The target is mouse endonuclease V (UniProt Q8C9A2): PPEETLSLWKGEQARLKARVVDRDTEAWQRDPSFSGLQKVGGVDVSFVKGDSVRACASLVVLSYPELKVVYEDSRMVGLKAPYVSGFLAFREVPFLVELVQRLQEKEPDLMPQVVLVDGNGVLHQRGFGVACHLGVLTELPCIGVAKKLLQVDGLENNALHKEKIVLLQAGGDTFPLIGSSGTVLGMALRSHDHSTKPLYVSVGHRISLEVAVRLTHHCCRFRIPEPIRQADIRSREYI

The starting nanobody, numbered sequentially along its chain: QVQLQESGGGLVQAGGSLRLSCTTSGFTFSSYAFSWFRQAPGEEREFVGEISSSGDTIKYADSVKGRFTISRDNAKNTFYLQMNSLKTEDTAVYYCARDSVLSGTWGYDYWFDPWGQGTQVTVSS

Structure prediction before any mutation:
């Protein structure tokens, strides 16, 4: 993409980043058992095989703690912005915001109290990943859950990192992702007793990292948290 | 009993050097990665660096990169922090810790277990 476009995107990320809240803002978040949490959202954007333009965006809402789908909305979309590392959200977030707006119009009583996003939050080249972007634009608590380590701020998938993964022996085990800046950017999480590949959890918006990790773990019947898994399933059915 | 003990702290002039040691006992030293942290008065604990169990992979915080070196000696069950070109900003209590993970827990006291008791490093101008 043109250099001017990247400059505008960096500026927009900086402006929106100032709005990120990386602390708990909801009563249910402060309760040890998440009393008051009833609805958890998941979002996904899945691409048509061999096509960088056509994709399906999905929003699901699940009951908590039962993790049963109570709302789903999937739409085929045309991606207009090219993929550029560090700017993923400009491709996807407008469509996800639309899905949230459609939910508000159709079934406002089913609005989720938190959304798990397949991608990073503050664990990002400029501290503002897709989970932060969606969270700020919707003002919903958002958690970034990535399947692979984003290698920024001195984080590397090297022998030391793999050594720490071996220490994760049971579901719920974690280690901090400490950047070269000294900041805890996220947590590696073994999400399930039988899953050896961790998830990489980071704050999106209106949630602490501790709550984000604990809720993500509680949503995992498999390696991938159920809200994200169900959104992915719906997207794949359309493409 | 599992223990870590720092030594080698003291008063040093800016630009000087100091070598800290962390001696360990009660576990198989060669099986673990280890880390150094520091804490200045009124500040939160700050990551300094981390060394893999093999010693082949070492990570440093940006604030110390190029000035500090971490090494380990498996024969002595000890790892080290060599601090060169010291600055007044390096004044802190330095802690060694063993990398760990504990299910259902949160915070540095659980992600790293055990910790040493700390050694004071003071860099005068």

All structures here are predicted, and each effect on binding is a computed judgment of the modelled interface, not a measurement.

## Position 106

What happens with methionine in place of the binder's Trp106, a CDR3 residue resting against target Met187, Leu209, Glu210 and Val213?

The edit is predicted to impair binding severely, so the starting design remains the parent, on which the next candidate is built. Methionine reaches the same target residues, which suggests that this mostly hydrophobic patch needs the broad, rigid ring of tryptophan.

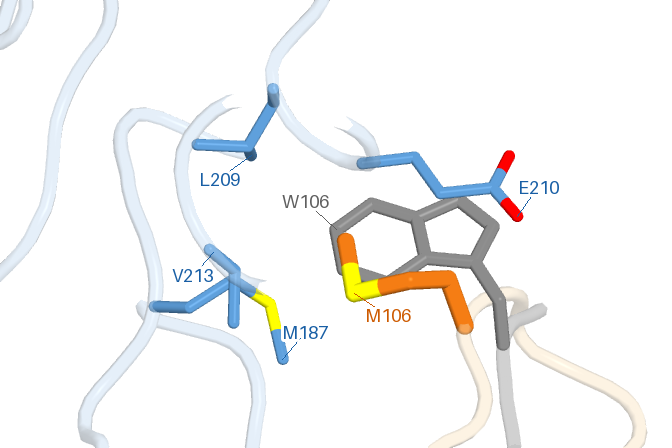
Methionine (new, orange) in place of Trp106 (old, gray), with target Met187, Leu209, Glu210 and Val213 in blue. Throughout, dashed lines are the polar contacts of just the one model drawn; the discussion ignores those that don't recur across predictions.

## Position 59

In CDR2, Lys59 hydrogen-bonds to the backbone of target Ile178. Does arginine in place of Lys59 make a difference?

Arginine is predicted to improve binding, and this candidate becomes the parent. It keeps the hydrogen bond and also leans against target Leu160. The added packing probably outweighs the cost of approaching the like charge of target Lys164.

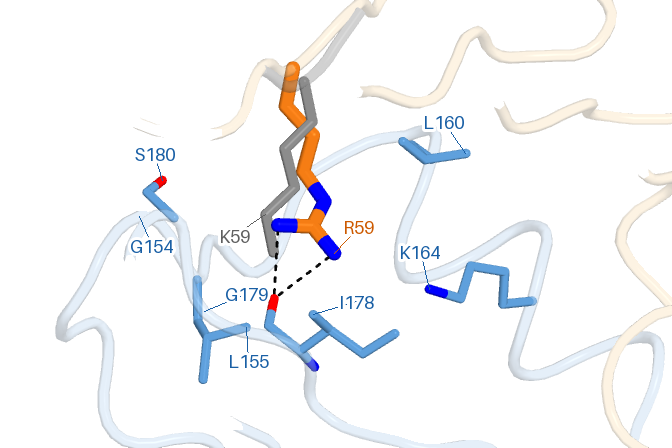
Arginine in place of Lys59, with target Leu160, Lys164 and Ile178.

## Positions 53, 106 and 111

How does the binder fare with leucine in place of Ser53, tyrosine in place of Trp106 and leucine in place of Trp111? In CDR2, Ser53 hydrogen-bonds to target Glu163. In CDR3, Trp106 covers its hydrophobic patch and Trp111 lies against target Pro176 and Met187.

Together the edits are predicted to impair binding greatly, and they are dropped. No reliable bound arrangement emerges. Losing a polar contact while shrinking both tryptophans may remove too much, but no single edit can be blamed.

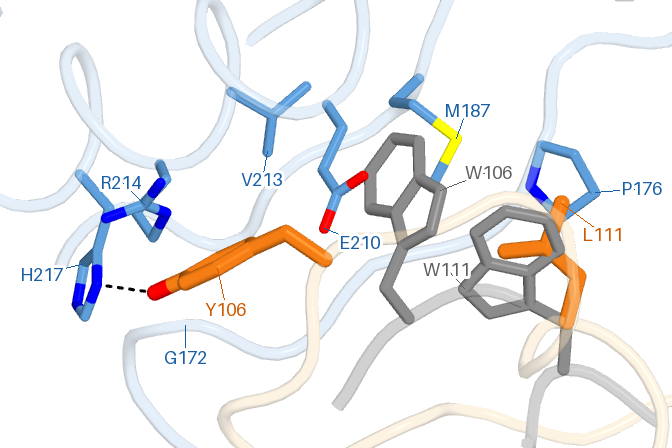
Tyrosine in place of Trp106 and leucine in place of Trp111, with target Pro176, Met187, Glu210 and Val213.

## Position 99

Asp99 in CDR3 only grazes target Leu160, Lys164 and Leu167. What does glutamate in place of Asp99 do?

It is predicted to impair binding, so aspartate stays. The longer acid forms a salt bridge with target Lys164, but binder Trp111 trades target Met187 for other partners, and binder Arg59 and Trp106 lose some packing. The bridge may come at the expense of the surrounding fit.

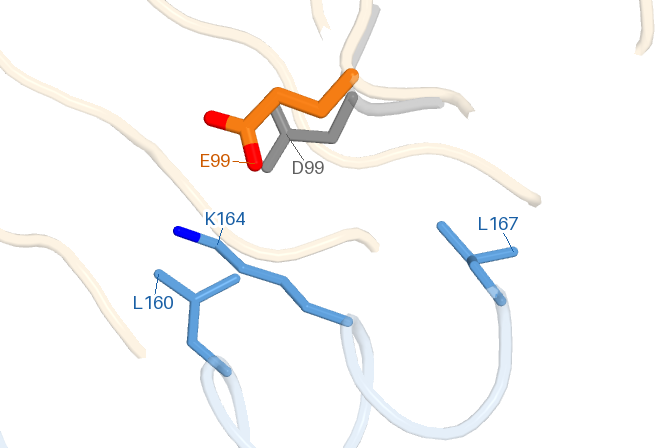
Glutamate in place of Asp99, with target Leu160, Lys164 and Leu167.

## Positions 104, 105 and 110, with histidine

What follows from histidine in place of Gly104, glycine in place of Thr105 and asparagine in place of Tyr110, all CDR3 positions without lasting target contact?

Predicted binding is about the same, and the parent is kept. His104 meets target Gly172, while the other new residues stay free. Nearby, binder Leu102 gains contacts and Val101 loses some, so the changes may cancel.

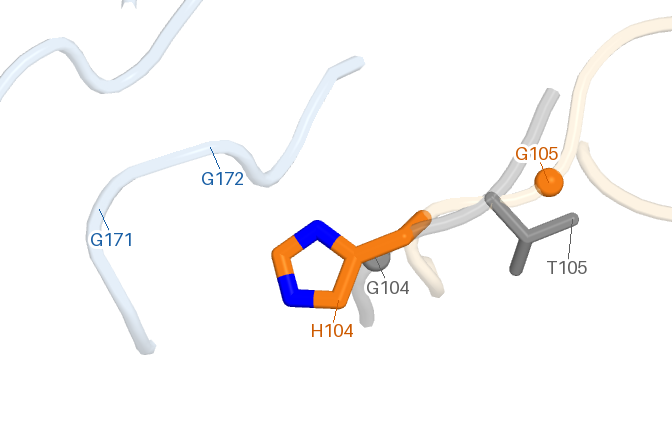
Histidine in place of Gly104 and glycine in place of Thr105, with target Gly171 and Gly172.

## Positions 104, 105 and 110, with serine

At the same non-contacting positions, what about serine in place of Gly104, again with glycine in place of Thr105 and asparagine in place of Tyr110?

This combination is predicted to improve binding slightly, and all three edits carry forward. None steadily touches the target, but binder Asp99 gains a salt bridge with target Lys164, and binder Trp111 reaches target Val184. Only position 104 differs from the previous candidate, so serine seems to suit this setting, perhaps through loop shape.

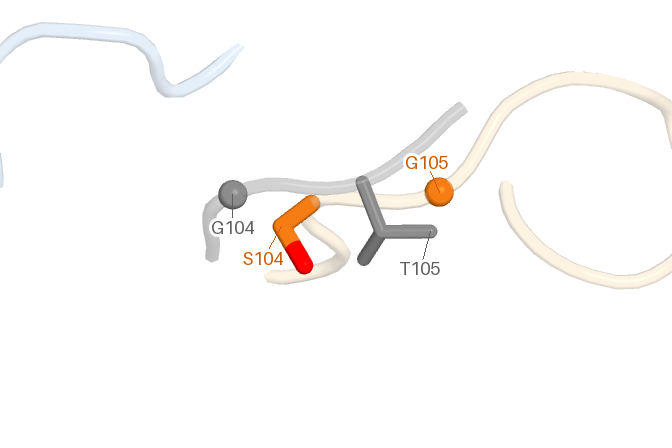
Serine in place of Gly104 and glycine in place of Thr105, with no target residue near enough to draw.

## Position 111

The binder's Trp111 now sits against target Pro176, Val184 and Met187. What is the effect of glutamine in place of Trp111?

Glutamine is predicted to impair binding sharply, and tryptophan is retained. Gln111 hydrogen-bonds to the backbone of target Thr174 and touches Phe175 and Pro176, but leaves Val184 and Met187. A polar bond apparently cannot replace a large ring's cover of this nonpolar surface.

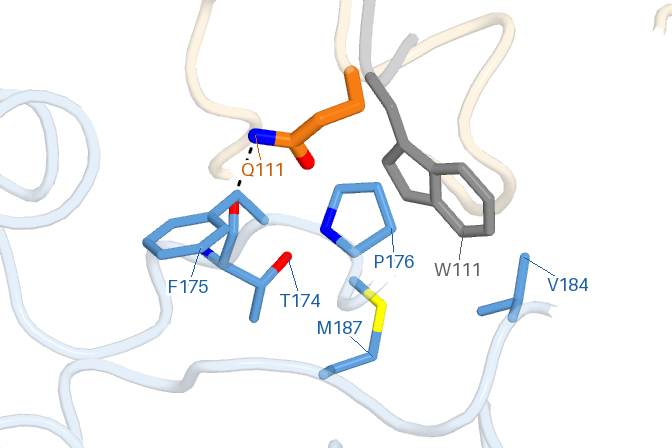
Glutamine in place of Trp111, with target Thr174, Phe175, Pro176, Val184 and Met187.

## Positions 35, 50 and 110

What comes of tyrosine in place of Ser35, alanine in place of Glu50 and tyrosine in place of Asn110? Glu50 in CDR2 touches target Leu160 and forms a salt bridge with Lys164, whereas Ser35 in CDR1 and Asn110 have no steady target partner.

Predicted binding hardly moves, so the parent stands. Ala50 still touches Leu160, and Tyr35 hydrogen-bonds to Lys164. That bond, along with new ones from binder Arg59 to target Gly154 and Ser180, may offset the lost bridge.

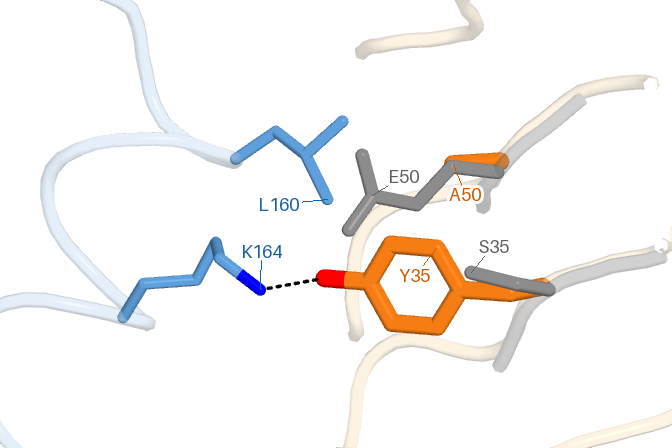
Alanine in place of Glu50 and tyrosine in place of Ser35, with target Leu160 and Lys164.

## Positions 110 and 112

In CDR3, Phe112 rests on target Ile178 while Asn110 stays free. Do tyrosine in place of Asn110 and tyrosine in place of Phe112 change anything?

They leave predicted binding much as it was and are not kept. Tyr110 finds no steady partner, and Tyr112 only brushes target Lys164, Pro176 and Ile178. Binder Phe37 and Tyr108 now contact Ile178, possibly compensating.

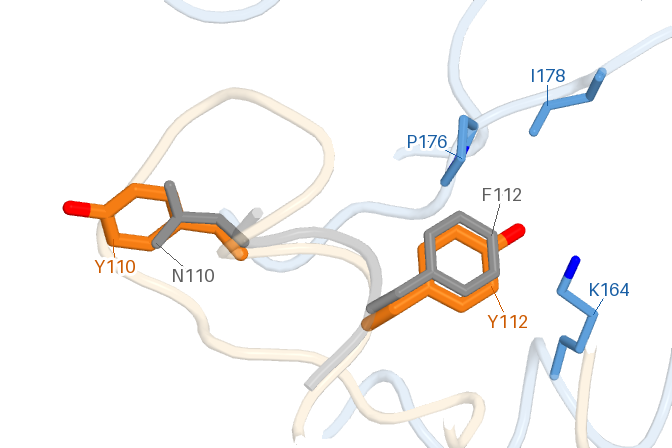
Tyrosines in place of Phe112 and Asn110, with target Lys164, Pro176 and Ile178.

## Positions 100, 102 and 104

How does CDR3 respond to threonine in place of Ser100, threonine in place of Leu102 and tyrosine in place of Ser104? Leu102 skims target Asp173, and neither serine holds a contact.

Little change in binding is predicted, and the edits are set aside. Thr102 forms backbone hydrogen bonds with target Thr174, Thr100 makes only glancing contact, and Tyr104 makes none that lasts. The loss of binder Asp99's salt bridge and some Trp106 packing may balance the gains.

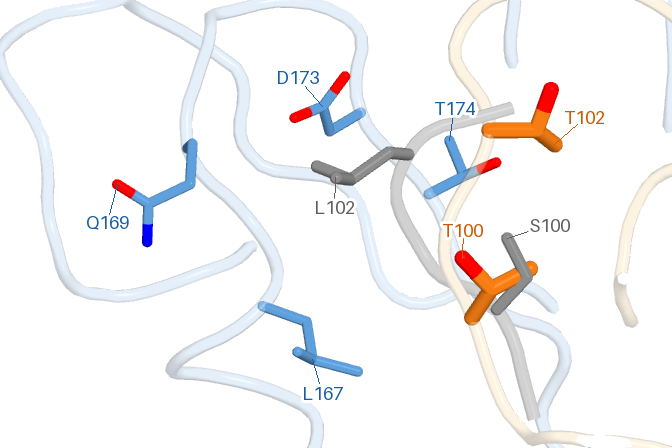
Threonines in place of Leu102 and Ser100, with target Leu167, Asp173 and Thr174.

## Position 102

With Leu102 still only skimming target Asp173, what does valine in place of Leu102 do alone?

Valine is predicted to improve binding slightly, giving a new parent. Its backbone hydrogen-bonds to target Thr174, which binder Val101 now touches too, although Asp99's salt bridge and Trp106's contact with target Val213 disappear. A beta-branched residue may favor the extended shape that pairs with this target strand. Threonine makes the same bonds without a net gain in the previous candidate, where other edits cloud the comparison.

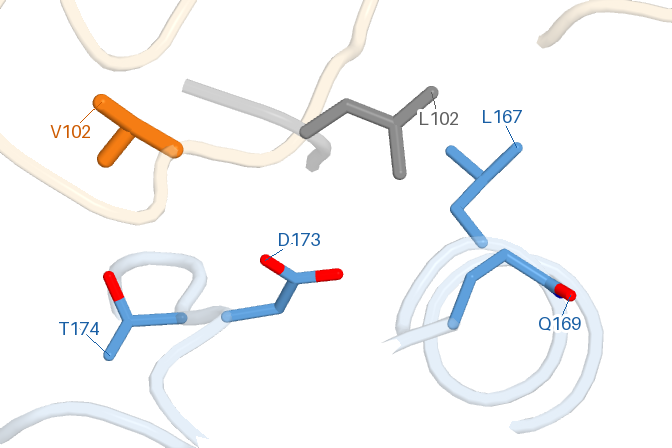
Valine in place of Leu102, with target Leu167, Asp173 and Thr174.

## Positions 102 and 105

Binder Val102 bonds to target Thr174, and Gly105 has no steady contact. What happens with threonine in place of Val102 and asparagine in place of Gly105?

Binding is predicted to stay level, leaving the parent in place. Thr102 preserves the backbone bonds and Asn105 remains free, consistent with backbone shape mattering more than side-chain polarity at 102.

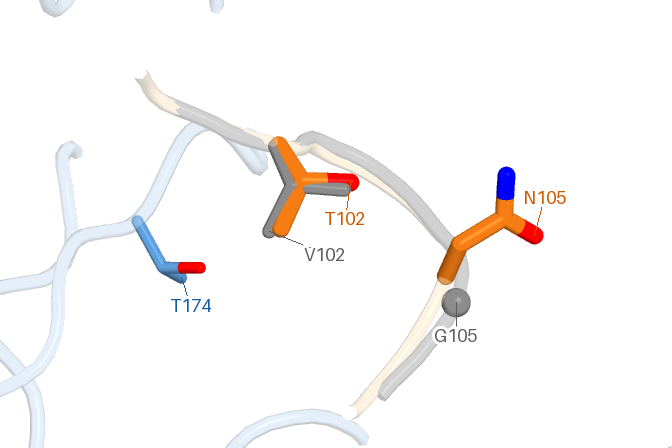
Threonine in place of Val102 and asparagine in place of Gly105, with target Thr174.

## Positions 100, 102 and 110

What about threonine in place of Ser100, threonine in place of Val102 and tyrosine in place of Asn110? Ser100 lightly touches target Leu167 and Phe175, Val102 bonds to target Thr174, and Asn110 is free.

The candidate roughly matches the parent in predicted binding and is not adopted. Its contacts are essentially unchanged, probably because these side chains contribute little directly.

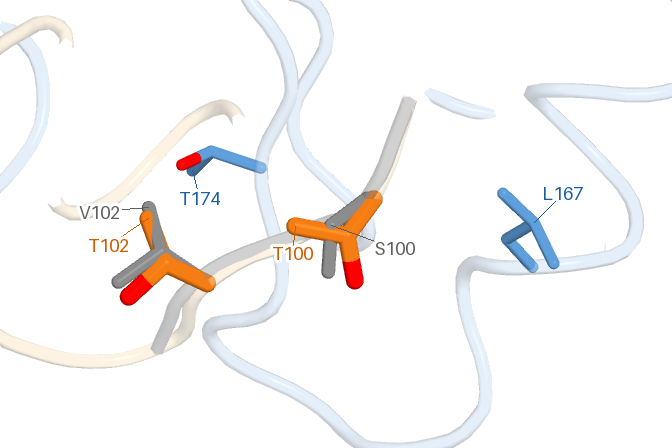
Threonines in place of Val102 and Ser100, with target Leu167 and Thr174.

## Position 99, with methionine

In this parent, Asp99 again only grazes target Leu160, Lys164 and Leu167. How does methionine in place of Asp99 fare?

Predicted binding is essentially unchanged, and aspartate remains. Met99 settles against target Lys164, Leu167 and Phe175, but binder Val101 loses target Leu167 and Leu168, and binder Arg59 loses Leu160. This looks like an even trade, and suggests that length alone does not explain glutamate's result.

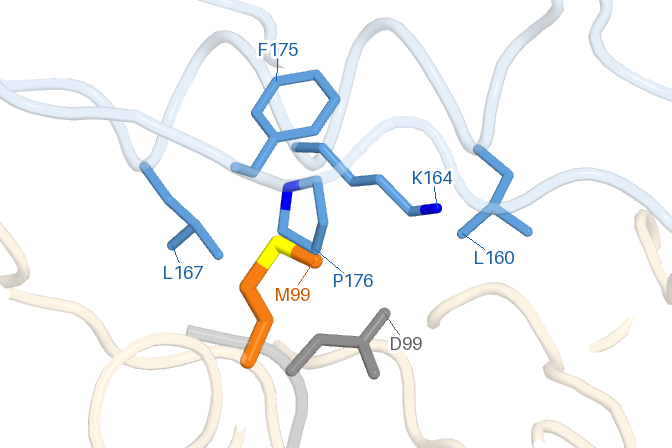
Methionine in place of Asp99, with target Leu160, Lys164, Leu167 and Phe175.

## What the target wants

The best design carries Arg59, Val102, Ser104, Gly105 and Asn110, which together are predicted to improve binding greatly over the start: QVQLQESGGGLVQAGGSLRLSCTTSGFTFSSYAFSWFRQAPGEEREFVGEISSSGDTIRYADSVKGRFTISRDNAKNTFYLQMNSLKTEDTAVYYCARDSVVSSGWGYDNWFDPWGQGTQVTVSS

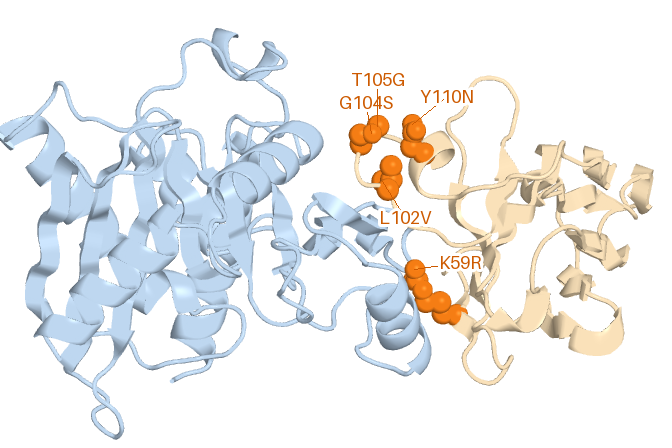
The final complex, with the target pale blue, the binder pale orange and side chains that differ from the start as orange spheres.

The predictions favor tryptophans at binder positions 106 and 111, covering the hydrophobic surface around target Met187. They also favor Val101 against target Leu167 and Leu168, followed by a small beta-branched residue at 102 whose backbone pairs with target Thr174.

In CDR2, arginine is preferred to lysine at 59, spanning target Leu160 and the Ile178 backbone. Binder Glu50 and Ser53 supply polar partners for target Lys164 and Glu163, while binder Phe37, Phe47, Tyr108 and Phe112 gather around target Ile178, though none of these is tested alone. Binder positions 100, 105 and 110 appear tolerant.

The predictions argue against shrinking either tryptophan or placing glutamate at 99, even when the replacement brings a new hydrogen bond or salt bridge.